# Nanobody mutations against the hydrogenase maturation factor HypA

The target is HypA from a Planctomycetota bacterium.

Target sequence: MHEFSICRALVDAIVAEMKRVEAPRPFRLVEARVVVGSMRRIVPDILQTAYKIMTKDTPAAGSSLRIIKAPTIVKCGKCGWTGEIEDVFFRCRNCGDTAVELTGGMELYLDNLKIESDEQS

Starting nanobody, numbered sequentially along the chain: QVQLQESGGGLVQSGGSLRLSCAASRNLSLIKEMGWYRQAPGNQRELVASITNDGRTNYVDSVKGRFTISRDIAENTVYLQMNSLNPEDTAVYYCKGDPIAILGDPHYWGKGTQVTVSS

All structures and binding effects here are computed, not measured.

## CDR3 and CDR1 along the target's strand

Trial 1. The binder bearing threonine in place of Asp98 is predicted to engage the target about as tightly as the starting design, the first baseline. Neither residue makes steady contact with the target from this CDR3 position. The mutation is not kept.

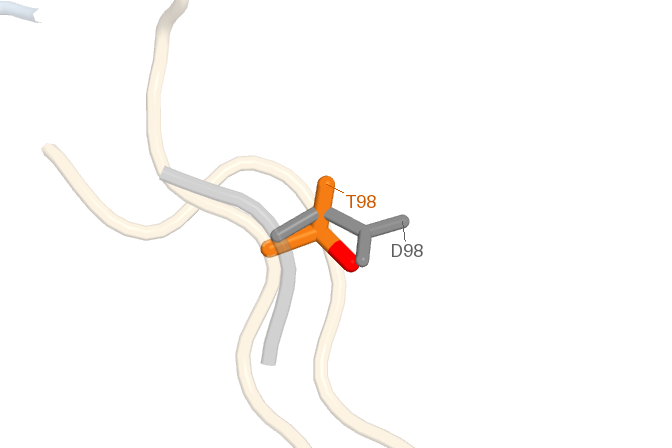
Threonine in place of Asp98, with the old side chain gray and the new one orange; target residues, blue in close-ups, are too distant to appear. The close-ups each come from a single predicted structure, whose polar contacts are dashed; some don't hold up in repeat predictions, and the text doesn't count them.

Trial 2. One change is made: glutamate in place of Pro99. The predicted outcome for binding is essentially no change. Both residues rest against target Tyr109. Glutamate brings its negative charge near target Asp111, while binder Arg26 gains a hydrogen bond to that residue's backbone and escapes the like charge of target Arg33. These effects may cancel. The baseline stands.

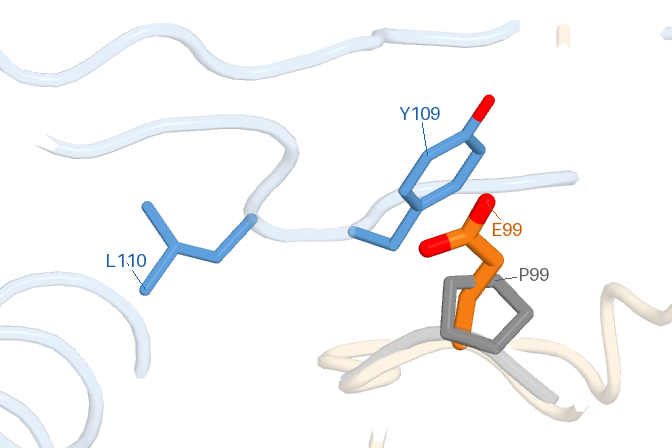
Glutamate in place of Pro99, beside target Tyr109 and Leu110.

Trial 3. Introducing lysine in place of Arg26, glycine in place of Ser29 and threonine in place of Ile102 sharply lowers predicted affinity. The variant cannot be placed reliably on the target. In the baseline, Arg26 forms a salt bridge with target Asp111, Ser29 has no steady contact, and Ile102 nestles against target Ala9, Leu10 and Leu108. Polar threonine probably suits that hydrophobic patch poorly, but the three effects cannot be separated. None is kept.

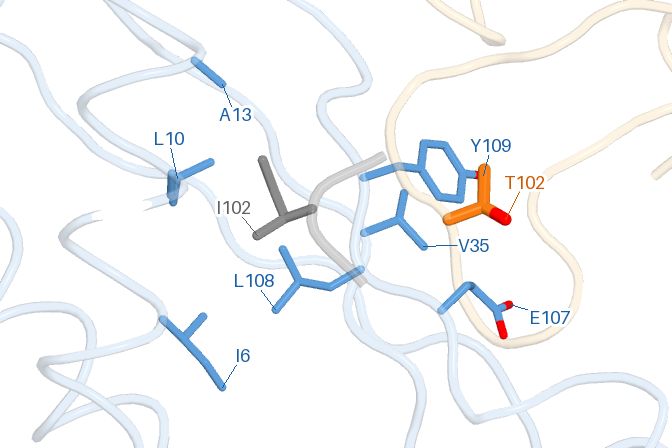
Threonine in place of Ile102, overlaid on the baseline pose near target Ile6, Leu10, Ala13 and Leu108.

Trial 4. This variant has asparagine in place of Tyr108. Predicted verdict: a severely impaired binder, with no dependable bound arrangement. Binder Tyr108 lies against target Tyr109 and hydrogen bonds to it, support that the shorter asparagine may be unable to supply in this design. Tyrosine stays.

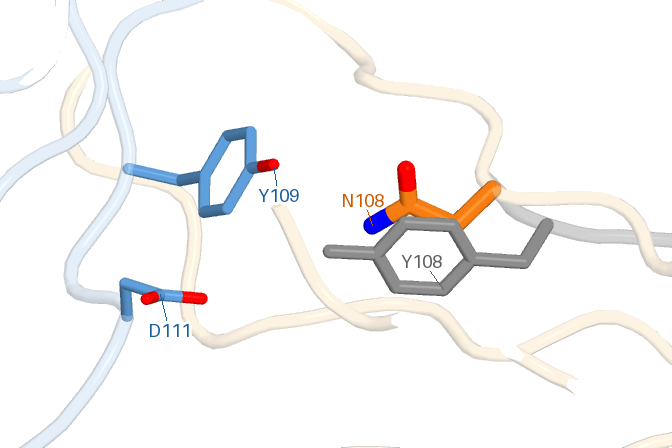
Asparagine in place of Tyr108, near target Tyr109 and Asp111.

## The CDR3 tip and neighboring loops

Trial 5. The binder bearing glycine in place of Leu103 is expected to engage the target less tightly than the baseline does. The backbone hydrogen bond to target Leu108 survives, but side-chain contacts with target Ile6, Arg40 and Leu108 vanish. Backbone pairing apparently provides only part of this position's contribution. The mutation is dropped.

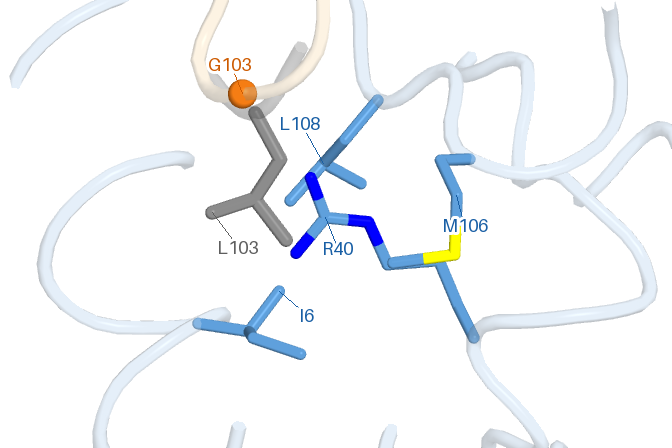
Glycine in place of Leu103, with target Ile6, Arg40, Met106 and Leu108.

Trial 6. The change is isoleucine in place of Pro106. Computed binding stays about the same. Proline sits against target Glu107 and Tyr109, whereas isoleucine only grazes target Met106 and Glu107. Binder Ile102 picks up contact with target Tyr109, which may compensate. Proline is retained.

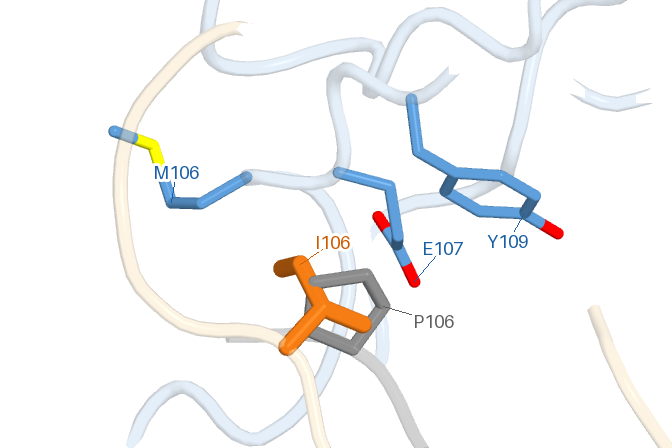
Isoleucine in place of Pro106, with target Met106, Glu107 and Tyr109.

Trial 7. Introducing glutamate in place of Asp54, methionine in place of Ile100 and arginine in place of Pro106 greatly lowers predicted affinity and leaves the binding geometry uncertain. In the baseline, Asp54 merely brushes target Arg20, while Ile100 contacts target Glu17 and Leu110 and pairs with the latter's backbone. Exchanging a strand-favoring isoleucine and a rigid proline for flexible residues could loosen CDR3, though no single cause is isolated. All three are discarded.

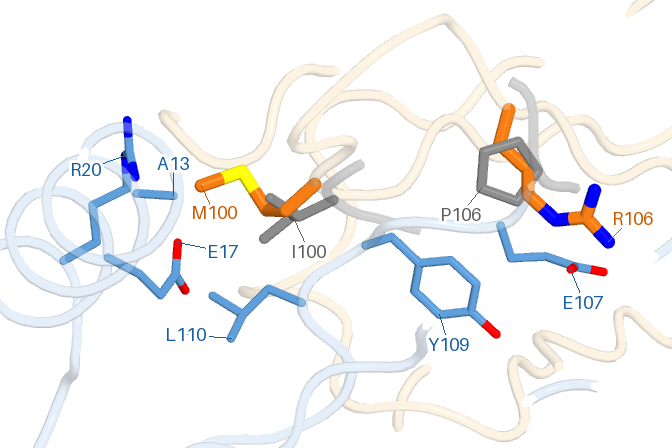
Methionine in place of Ile100 and arginine in place of Pro106, near target Glu17, Glu107, Tyr109 and Leu110.

Trial 8. This variant has glutamate in place of Lys32 and isoleucine in place of Leu103. Predicted verdict: an impaired binder. Binder position 32 has no steady contact either way, and Ile103 keeps leucine's contacts with target Ile6, Arg40 and Leu108, including the backbone bond. The contacts do not explain the decline. The starting design remains the baseline.

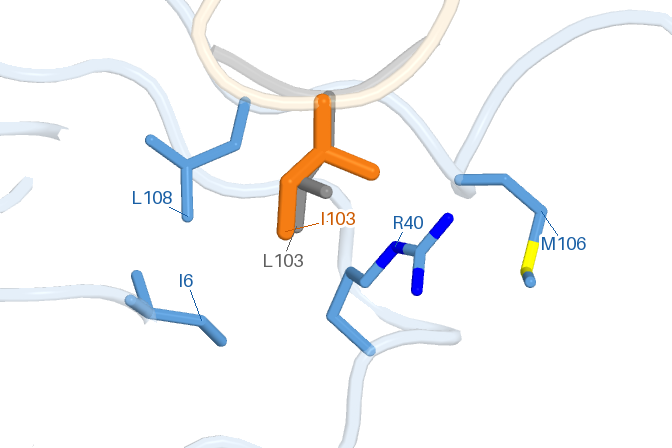
Isoleucine in place of Leu103, with target Ile6, Arg40, Met106 and Leu108.

Trial 9. The binder bearing serine in place of Asp54, glutamate in place of Pro99 and glutamine in place of Leu103 is predicted to engage the target more tightly than the baseline does. Gln103 gives up target Ile6 but hydrogen bonds to target Arg40, while keeping its packing and backbone bond with target Leu108. Glutamine plausibly fits because its methylenes can meet leucine while its amide accepts a bond from arginine. Ser54 only skims target Arg20 and Glu22, and Glu99 stays against target Tyr109.

Elsewhere, binder Gln1 gains a backbone hydrogen bond to target Tyr109, and binder Pro106 loses target Glu107. Binder Arg26 leaves target Arg33 and trades its salt bridge with target Asp111 for packing and a bond to that residue's backbone. The gain belongs to the three mutations as a set, and all enter the baseline.

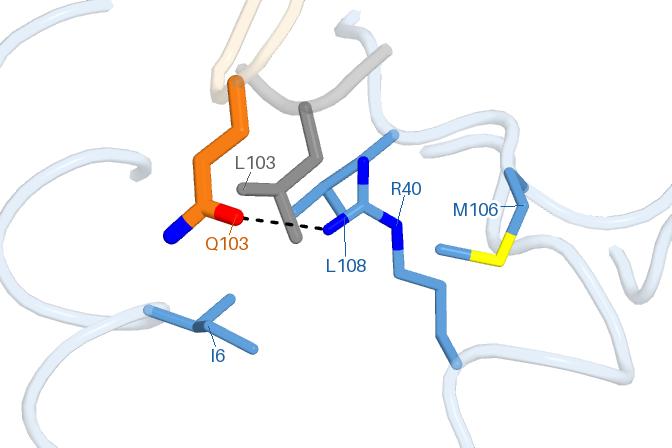
Glutamine in place of Leu103, with target Ile6, Arg40, Met106 and Leu108.

## The CDR2 side

Trial 10. One change is made: serine in place of Arg56. The predicted outcome for binding is an improvement. Neither residue touches the target steadily, but binder Arg26 regains its salt bridge with target Asp111. The benefit is presumably indirect, and the contacts do not show how it arises. Ser56 joins the baseline.

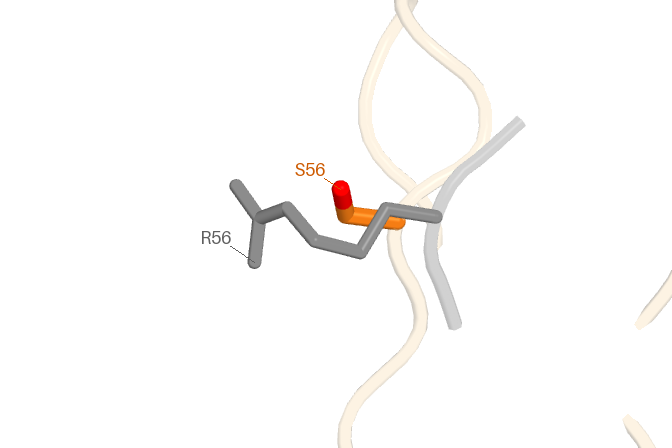
Serine in place of Arg56, with no target residue close enough to draw.

Trial 11. Introducing glycine in place of Ser54 keeps predicted affinity roughly level. A faint contact with target Arg20 disappears, as does the salt bridge between binder Arg26 and target Asp111, which suggests that this bridge alone is not decisive. Serine stays.

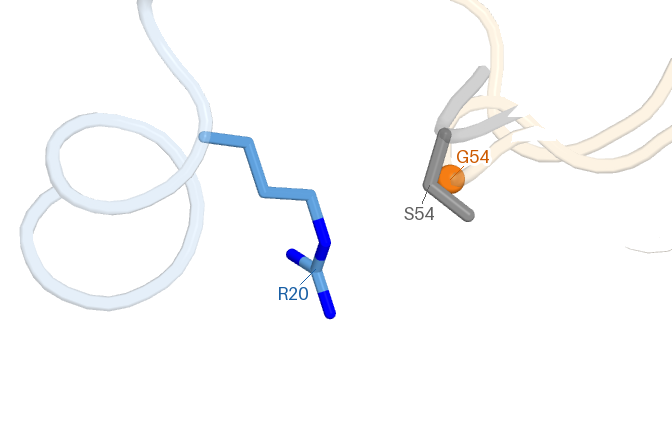
Glycine in place of Ser54, near target Arg20.

## Around target Tyr109, Leu110 and the adjoining helix

Trial 12. This variant has tryptophan in place of Ile100. Predicted verdict: a much weaker binder, whose position on the target is unresolved. Isoleucine fits against target Glu17 on the helix and Leu110 on the strand. A bulky indole probably crowds this space and disturbs the backbone pairing with Leu110. Isoleucine is retained.

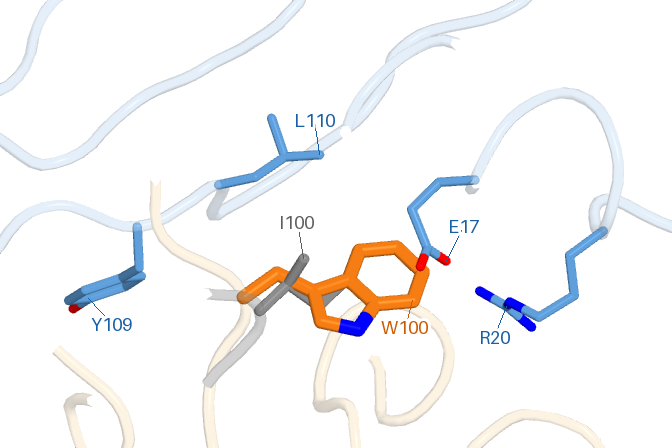
Tryptophan in place of Ile100, overlaid on the baseline pose near target Glu17, Arg20, Tyr109 and Leu110.

Trial 13. The binder bearing proline in place of Glu99 is modelled as engaging the target far less tightly than the baseline does. Proline still meets target Tyr109 and removes a like charge near target Asp111, and binder Tyr108 gains a hydrogen bond to Tyr109. However, binder Gln1, Arg26 and Asn53 lose their hydrogen bonds to target Tyr109, Asp111 and Glu17, respectively. Proline and glutamate are equivalent in trial 2, so the value of glutamate seems to depend on the mutations adopted since, perhaps through how the whole binder sits. Glu99 stays.

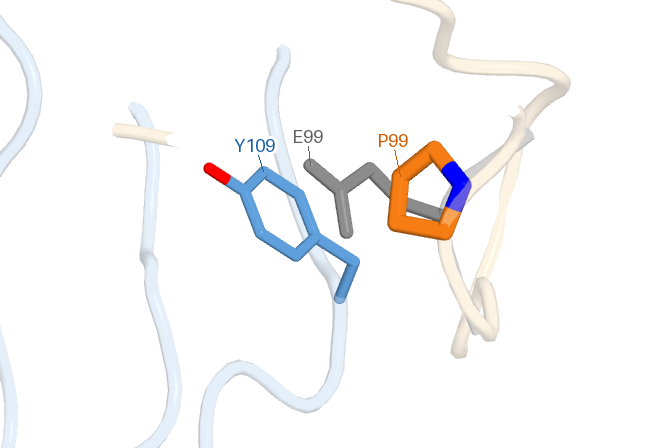
Proline in place of Glu99, beside target Tyr109.

Trial 14. Two changes are made: methionine in place of Leu30 and serine in place of His107. The computed outcome is no appreciable change in binding. Met30 keeps leucine's contacts with target Asn112 and Leu113 and also reaches target Leu110. Binder position 107 has no steady contact before or after. The added packing brings no evident gain in this pair, which is not kept.

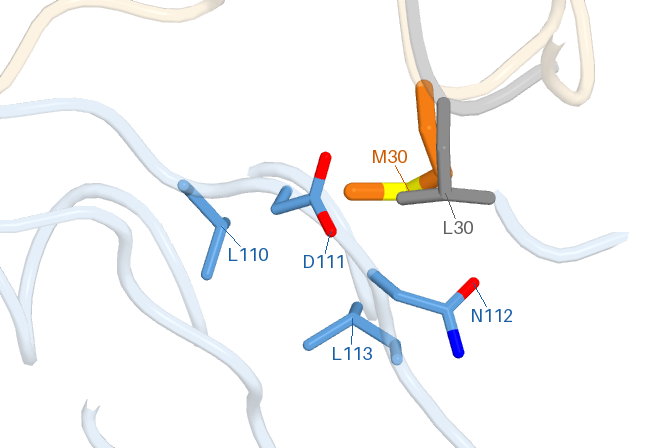
Methionine in place of Leu30, with target Leu110, Asp111, Asn112 and Leu113.

Trial 15. Introducing methionine in place of Leu30 and serine in place of Tyr108 raises predicted affinity. Met30 again extends to target Leu110. Binder Tyr108 now only grazes target Glu107 and Tyr109, unlike in trial 4, which may be why it can be spared. Serine makes no steady contact, and binder Gln1 settles against target Tyr109. Comparison with trial 14 hints that Ser108 matters, but neither mutation is tested alone. Both enter the baseline.

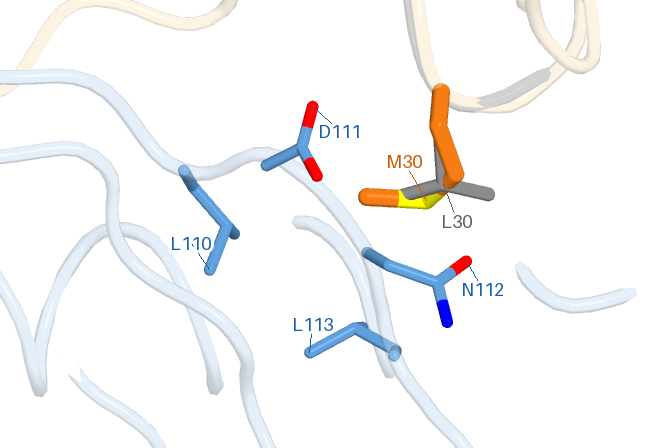
Methionine in place of Leu30, beside target Leu110 through Leu113.

Trial 16. This variant has serine in place of Asn53 and tryptophan in place of Ile102. Predicted verdict: a badly impaired binder that finds no convincing placement. In the baseline, Asn53 hydrogen bonds to target Glu17, and Ile102 fits among target Ala9, Leu10, Leu108 and Tyr109. Serine may be too short, tryptophan too large, or both. Neither is kept.

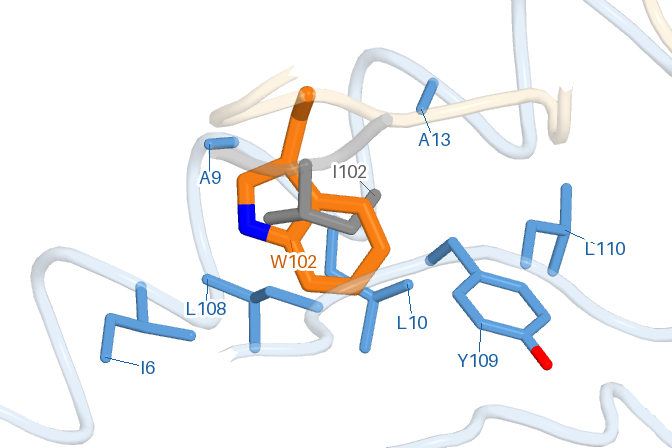
Tryptophan in place of Ile102, near target Ala9, Leu10, Leu108 and Tyr109.

## The whole interface

The best design comes from trial 15 and carries Met30, Ser54, Ser56, Glu99, Gln103 and Ser108. It is predicted to bind far better than the start, with a confidently modelled interface.

Final sequence: QVQLQESGGGLVQSGGSLRLSCAASRNLSMIKEMGWYRQAPGNQRELVASITNSGSTNYVDSVKGRFTISRDIAENTVYLQMNSLNPEDTAVYYCKGDEIAIQGDPHSWGKGTQVTVSS

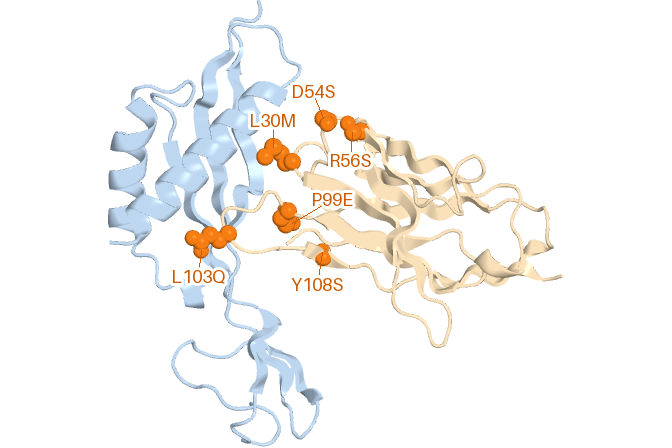
The final complex, with the target pale blue, the binder pale orange and the side chains that differ from the start as orange spheres.

The predictions favor a CDR3 that pairs backbone to backbone with the target's strand, binder position 100 with target Leu110 and positions 102 and 103 with target Leu108. Isoleucine suits binder positions 100 and 102, between helix and strand. Every variant replacing either fares far worse, although only tryptophan at 100 is tested alone. Binder position 103 appears to need a side chain that reaches target Leu108, and glutamine there also bonds to target Arg40.

Around this core, the favored binder has Glu99 and Pro106 against target Tyr109, Arg26 at target Asp111, Asn53 at target Glu17, a hydrophobic residue at 30 beside target Leu113, and serine at the outlying position 56. The predictions argue against bulky aromatics in the core, glycine at binder position 103, proline at 99 in the later design, and removing binder Tyr108 while it still holds target Tyr109.